# Tuning an antibody Fv against S100-A10

The target was protein S100-A10: MPSQLEHAMETLMFTFHKYAGDKEHLAKEDLRALMDKEFPGFLENQRDPNALDRILRDVEQSRDGRVGFQGFFSLVAGLTIACN

The starting Fv, numbered sequentially along each chain, was: VH: EVQLVESGGGLVQPGGSLRLSCAASGYTFSESIMHWVRQAPGKGLEWVARVFVALGRISYNQKFKGRFTLSVDNSKNTAYLQMNSLRAEDTAVYYCARKMPNWWGQGTLVTVSS VL: DIQMTQSPSSLSASVGDRVTITCRSSQSIDDSDLILEFHWYQQKPGKAPKLLIYTTDKLASGVPSRFSGSGSGTDFTLTISSLQPEDFATYFCSQETISYTTFGQGTKVEIK

A model of the two together, with the target as the first chain:
């Protein structure tokens, strides 16, 4: 029977694919939708109107505005740390 | 170009075993979610199993408990379906499919007959 | 176990008709801890299924805008606004959770 941590990791994979849609990555607008739905209020509470662009730059792997699964995991880790 | 190619189907007697392969190319296999789905002649689609490849986590349709085993070999970008104790009702085309972006192989026929 | 029931099992229609197919899930909408995704697939004879609609109402890549999906709770609908010759096929709904996937029994759309 899978552990709670294993379920959380499966949920992360499902969530990535939900917002990536019929693509292999999250584009900027997918990341916006994900942040607004899954982390409501987070972007509005930043002091920077370019917060999404900064987040995208931090998690994109190839400087192409595309966030793969690894970049998504980095985002989640960063958010988890910030909420600590 | 994305490709999923099933192989290993054929004629087998009841009680026998077969191992199906699904060779993937054209995408990052290790970050994908992949399914085995079967379709008996003239019938609907039936989910068999799924793997979250990055995690190595596998879920099965309970109907096949103990008889079918999904495994992956990341070095070959290949998933396998080991089918044991086969019965006539296991006769079907077996597809492998990537969840998202969605892509299906063309299927491999398994016939279980005396 | 979730069961998916499609209606109708088959239908006959003419080019240009509006076609509606429904799918009912046995799973309660009150289960807020369950990630549920609803998808629609098209399958032509001798071919693999093709995703049409994912996550209730989103078109898969390359799918014409005459296809649309809707629904909530346990009731989901696929609509073809103006049936074309290439749309005569069998359509399957699907429900997916983290743990399992279930398909409806299929709806065959035939030329009248």
């Amino acid at each position: 029977m899978p552990s709670q941590l294993e379920h959380a990791m499966e949920t992360l994979m499902f969530t990535f694919h939900k917002y990536a849609g019929d693509k292999e990555h999250l584009a900027k607008e997918d990341l916006r939708a994900l942040m607004d739905k899954e982390f409501p209020g987070f972007l509005e509470n930043q002091r920077d109107p370019n917060a999404l662009d900064r987040i995208l730059r931090d998690v994109e792997q190839s400087r192409d505005g595309r966030v793969g699964f690894q970049g998504f995991f980095s985002l989640v880790a960063g958010l988890t740390i910030a909420c600590n | 170009e994305v490709q999923l190619v099933e192989s290993g189907g054929g004629l087998v007697q009841p009680g026998g075993s077969l191992r199906l392969s699904c060779a993937a190319s054209g995408y990052t296999f290790s970050e994908s979610i992949m399914h085995w789905v079967r379709q008996a002649p003239g019938k609907g689609l039936e989910w068999v199993a799924r793997v979250f490849v990055a995690l190595g986590r596998i879920s099965y349709n309970q109907k096949f408990k103990g008889r079918f085993t999904l495994s992956v070999d990341n070095s070959k970008n290949t998933a396998y379906l080991q089918m044991n104790s086969l019965r006539a009702e296991d006769t079907a085309v077996y597809y492998c499919a990537r969840k998202m972006p969605n892509w299906w192989g063309q299927g491999t026929l398994v016939t279980v007959s005396s | 176990d979730i069961q998916m029931t499609q209606s109708p099992s088959s239908l006959s229609a003419s080019v240009g008709d509006r076609v509606t197919i429904t799918c009912r899930s046995s799973q309660s909408i009150d289960d807020s801890d369950l990630i549920l995704e609803f998808h629609w697939y098209q399958q032509k004879p001798g071919k693999a299924p093709k995703l049409l609609i994912y996550t209730t109402d989103k078109l898969a890549s390359g799918v014409p805008s005459r296809f649309s999906g809707s629904g909530s709770g346990t009731d989901f609908t696929l609509t073809i606004s103006s049936l074309q010759p290439e749309d005569f096929a069998t359509y399957f709904c699907s429900q997916e959770t983290i743990s399992y996937t279930t398909f409806g029994q299929g709806t065959k759309v035939e030329i009248k």

Nothing was measured in a lab, so every structure and outcome here is a computed prediction.

## CDR-H1 and the light-chain rim

Carrying heavy-chain E31S + light-chain I35A + light-chain S61H, the predicted complex appeared about as stable as the starting design, which remained the current lead. Originally, E31 (CDR-H1) rested on target F69, I35 (CDR-L1) grazed target T11, and S61 (CDR-L2) hydrogen-bonded to target D22. The candidate could not be positioned reliably, so its new contacts were unknown.

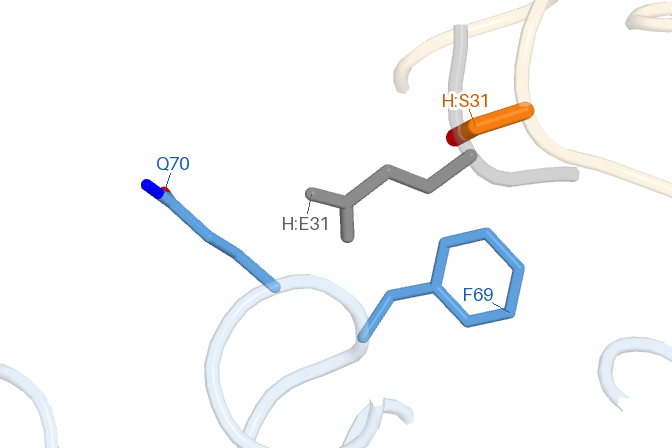
Heavy-chain E31S beside target F69 and Q70, with the old side chain gray, the new one orange and target residues blue. In every panel, a dashed line is a polar contact in that particular model; some don't hold up in repeat predictions, and the text doesn't count them.

Following light-chain Y54F, the modelled complex was about equally stable. This framework tyrosine lay against target G21, and phenylalanine kept the ring without the hydroxyl. The binding mode was again uncertain, and the current lead stayed.

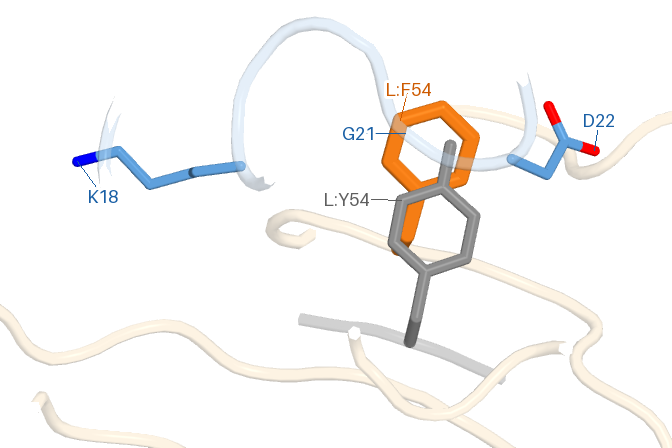
Light-chain Y54F with target K18, G21 and D22.

With heavy-chain S32D, the predicted interaction was reinforced, making this the current lead. The CDR-H1 serine had only brushed target M13. Aspartate sat near target E24, a like-charge pairing that would normally cost something. However, heavy-chain T28 gained a backbone hydrogen bond to E24, so a shift of the loop may have outweighed the repulsion.

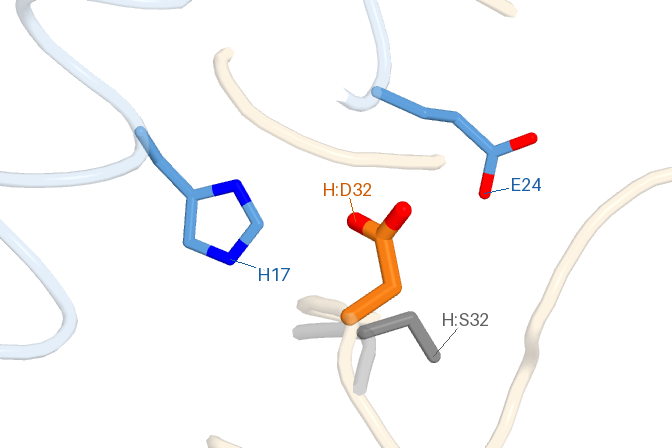
Heavy-chain S32D with target H17 and E24.

## The target's first helix and the loop after it

Carrying heavy-chain K99A + light-chain S61D + light-chain I98V, the predicted complex appeared far less stable than the current lead. K99 (CDR-H3) had leaned on target H17 and hydrogen-bonded to the backbone of target G21 and K23, bonds an alanine side chain cannot make. S61D put an acid where serine had bonded to target D22, and I98V shortened a CDR-L3 side chain touching target H7, E10 and T11. Any of these could have hurt, but they came together and the candidate had no dependable structure.

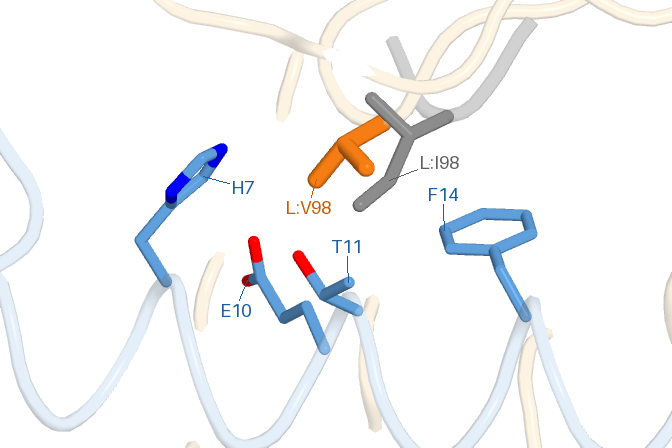
Light-chain I98V with target H7, E10, T11 and F14.

Following light-chain L34Y, modelled stability was essentially unchanged. Neither leucine nor tyrosine at this CDR-L1 position made lasting contact with the target, which probably explained the indifference.

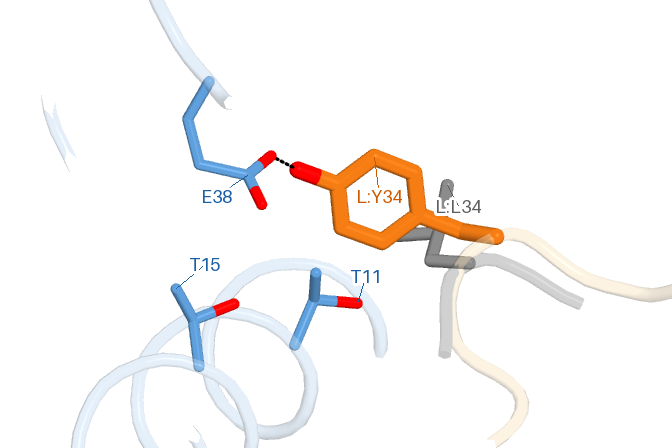
Light-chain L34Y with target T11, T15 and E38.

Heavy-chain L55I left the predicted interaction undisturbed. Both isomers at this CDR-H2 position packed against target M9, E10 and M13, so moving the branch point brought no evident benefit, and leucine stayed.

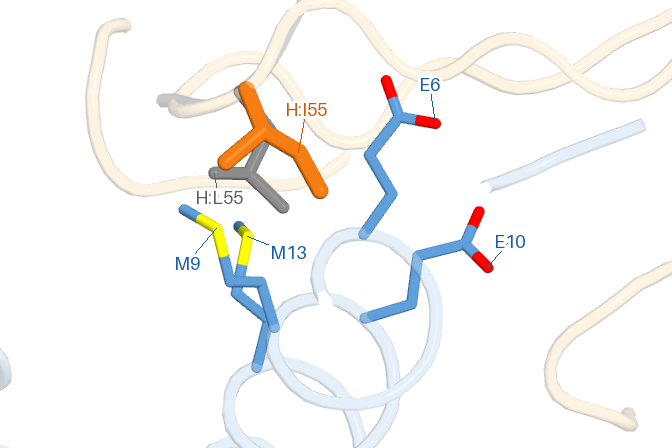
Heavy-chain L55I with target E6, M9, E10 and M13.

Carrying light-chain L34T + I98R, the predicted complex appeared as stable as the current lead. Position 34 still made no consistent contact. R98 gave up isoleucine's contact with target H7, but stayed against target E10 and T11 and hydrogen-bonded to T11. The polar bond may have offset the lost packing. Neither mutation was kept.

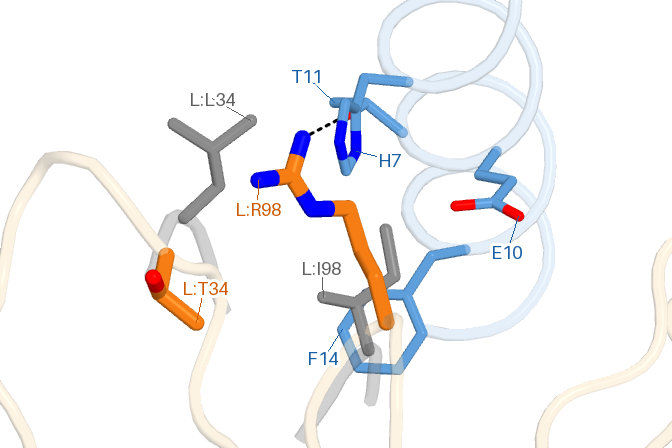
Light-chain I98R and L34T with target H7, E10, T11 and F14.

Following light-chain S61R, the modelled complex was no more or less stable. Arginine kept the backbone hydrogen bond to target D22, lost serine's other bond to it, and formed no salt bridge. Simply putting a positive charge near this acid gained nothing, so serine stayed.

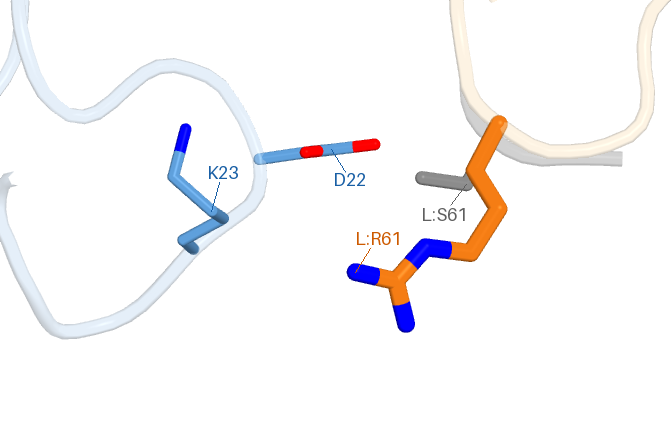
Light-chain S61R with target D22 and K23.

## The patch around target M13 and F14

With heavy-chain A54L + heavy-chain M100L + light-chain I35L, the predicted interaction was strengthened, and the candidate became the current lead. L54 (CDR-H2) met target M13 and F69 as alanine had, but offered more nonpolar surface. L100 (CDR-H3) kept methionine's contact with target G21, while L35 reached target T11 as well as F14.

Heavy-chain K99 shifted its packing from target H17 to D22, and the bond from heavy-chain T28 to target E24 disappeared. Fuller hydrophobic packing was a plausible source of the gain, though no single mutation could be credited.

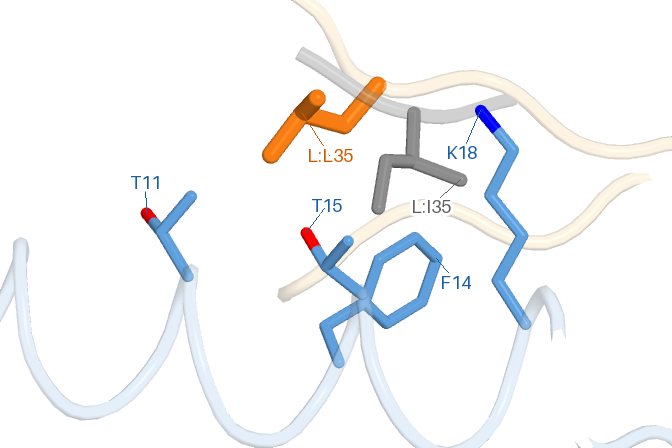
Light-chain I35L with target T11, F14, T15 and K18.

Carrying light-chain E37V + T97A + S99Y, the predicted complex appeared more stable, and this became the current lead. V37 (CDR-L1) still touched target F14 and K18, trading glutamate's salt bridge with K18 for a nonpolar surface beside the aromatic ring. Position 97 (CDR-L3) only skimmed F14 before and after.

The biggest visible change was at neighbouring position 99. Serine had made no persistent contact, whereas tyrosine lay against target P2, H7 and E10 and hydrogen-bonded to the last two. That added reach may have driven the gain, though it was not tested alone. Meanwhile, heavy-chain L55 lost touch with target M13.

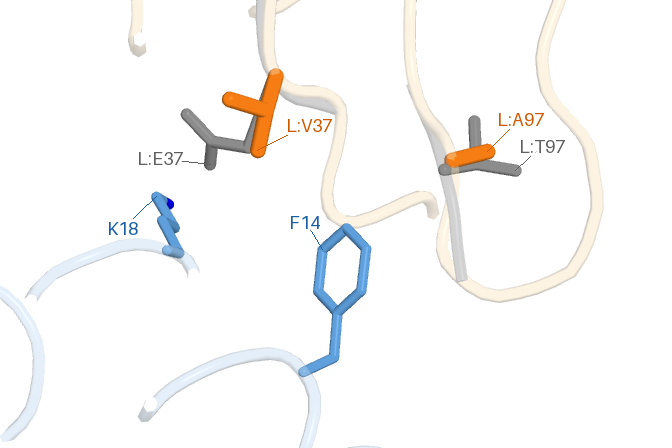
Light-chain E37V and T97A with target F14 and K18.

Following heavy-chain L55I in this newer background, the modelled complex was more stable, and the mutation joined the current lead. Leucine had been touching target E6, M9 and E10, while isoleucine touched only M9 and E10. Heavy-chain R57 also stopped packing against E10, so the contacts did not explain the gain. The same swap had been neutral earlier, suggesting that its value depended on surroundings such as the new heavy-chain L54.

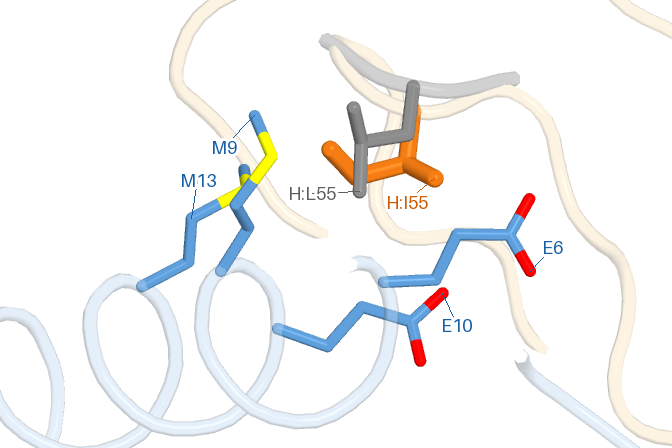
Heavy-chain L55I with target E6, M9, E10 and M13.

Due to light-chain I98L, the predicted interaction was undermined, so isoleucine stayed. Leucine kept target E10 and F14 but lost T11, and heavy-chain R57 regaining its packing on E10 did not compensate. Both isoleucine and the tolerated arginine had reached T11, hinting that this contact mattered more than hydrophobicity alone.

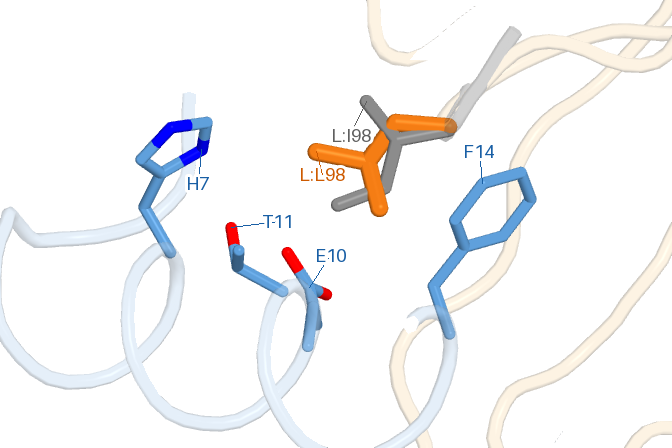
Light-chain I98L with target H7, E10, T11 and F14.

Carrying heavy-chain F52Y + light-chain E96I, the predicted complex appeared more stable, and the pair entered the current lead. Y52 (CDR-H2) covered target E10, M13 and F14 just as phenylalanine had. I96 (CDR-L3) made less contact with F14 than glutamate, but removed a charge beside that ring.

Heavy-chain L100 moved from target G21 onto F14 and K18, and heavy-chain I55 reached target E6. Heavy-chain N102 lost its contact with target D22, and light-chain T55 lost a hydrogen bond to the backbone of target K18. A more nonpolar enclosure for F14 could account for the gain, but the two mutations were not separated.

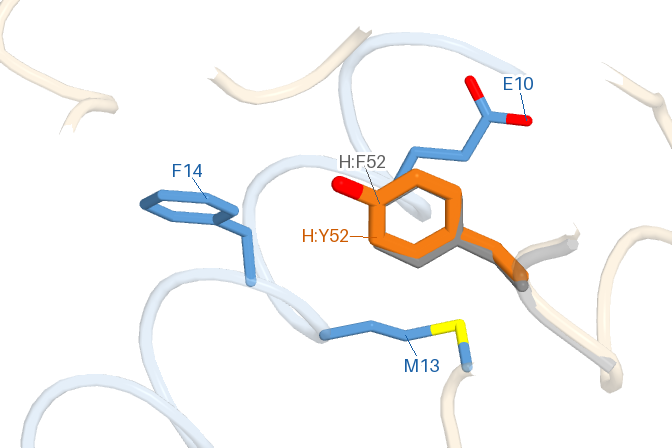
Heavy-chain F52Y with target E10, M13 and F14.

## The flanks near target P2 and T11

Following heavy-chain R57P, the modelled complex was about equally stable, so arginine stayed. Proline at this CDR-H2 position gave up the salt bridge to target E10, kept target P2 and added E6, while heavy-chain I55 regained target M13. Either the extra packing compensated or the salt bridge had contributed little.

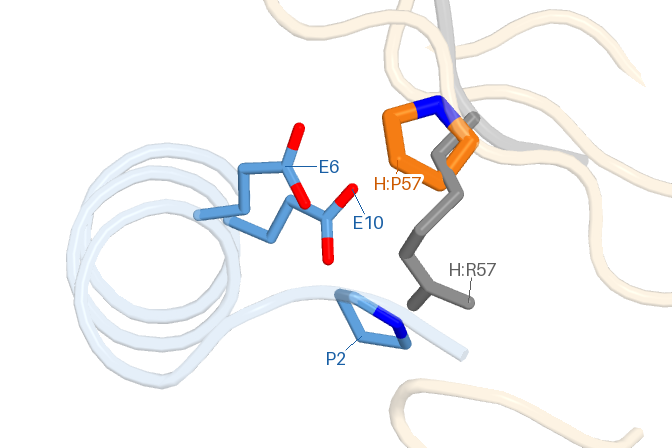
Heavy-chain R57P with target P2, E6 and E10.

Light-chain L35F left the predicted interaction much as it was and was not kept. Leucine by then touched only target T11. Phenylalanine added F14, and light-chain I96 also settled against that ring. F14 may already have been covered well enough that more contact added little.

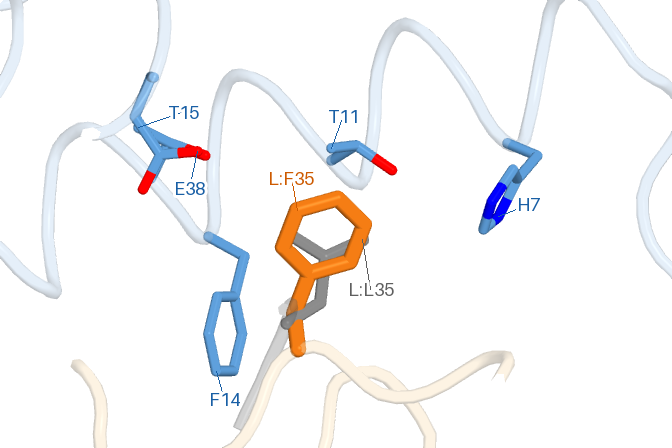
Light-chain L35F with target H7, T11, F14, T15 and E38.

## What the predictions favored against S100-A10

The best design carried heavy-chain S32D + F52Y + A54L + L55I + M100L and light-chain I35L + E37V + E96I + T97A + S99Y. It was predicted to bind far better than the starting Fv, with a confidently modelled interface.

Its sequence was: VH: EVQLVESGGGLVQPGGSLRLSCAASGYTFSEDIMHWVRQAPGKGLEWVARVYVLIGRISYNQKFKGRFTLSVDNSKNTAYLQMNSLRAEDTAVYYCARKLPNWWGQGTLVTVSS VL: DIQMTQSPSSLSASVGDRVTITCRSSQSIDDSDLLLVFHWYQQKPGKAPKLLIYTTDKLASGVPSRFSGSGSGTDFTLTISSLQPEDFATYFCSQIAIYYTTFGQGTKVEIK

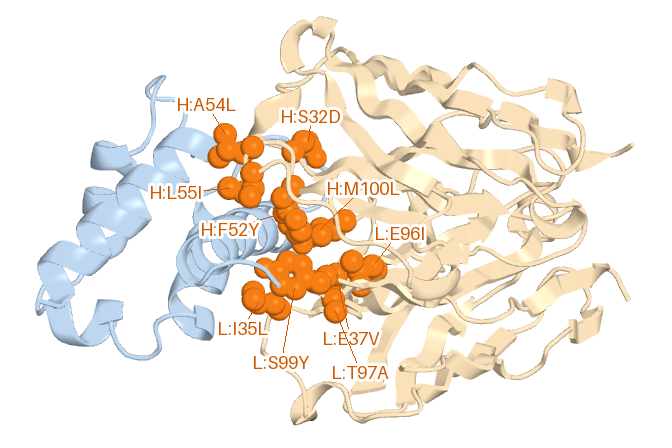
The final complex, with the target pale blue, the binder pale orange and side chains that differ from the start as orange spheres.

The predictions favored nonpolar cover along the target's first helix. Target F14 was surrounded by an aromatic at heavy-chain 52 and aliphatic side chains at heavy-chain 100 and light-chain 37 and 98. Heavy-chain L54 covered target M13 and F69, and heavy-chain I55 covered target M9. Light-chain Y99 supplied a ring and hydrogen bonds at target H7 and E10. Many of these arrived in groups, so their individual worth remained uncertain.

The following target loop was held mainly by polar groups. Heavy-chain K99 bonded to the backbone of target G21 and K23, heavy-chain R98 paired with target E24, and light-chain S61 made a backbone hydrogen bond to target D22. Aspartate was favored at heavy-chain 32 despite the nearby E24, while light-chain 34 and heavy-chain 57 tolerated the swaps tried.

The predictions argued against leucine at light-chain 98 and against combining heavy-chain K99A with light-chain S61D + I98V. They also gave no reward for extra bulk at light-chain 35 or a positive charge at light-chain 61.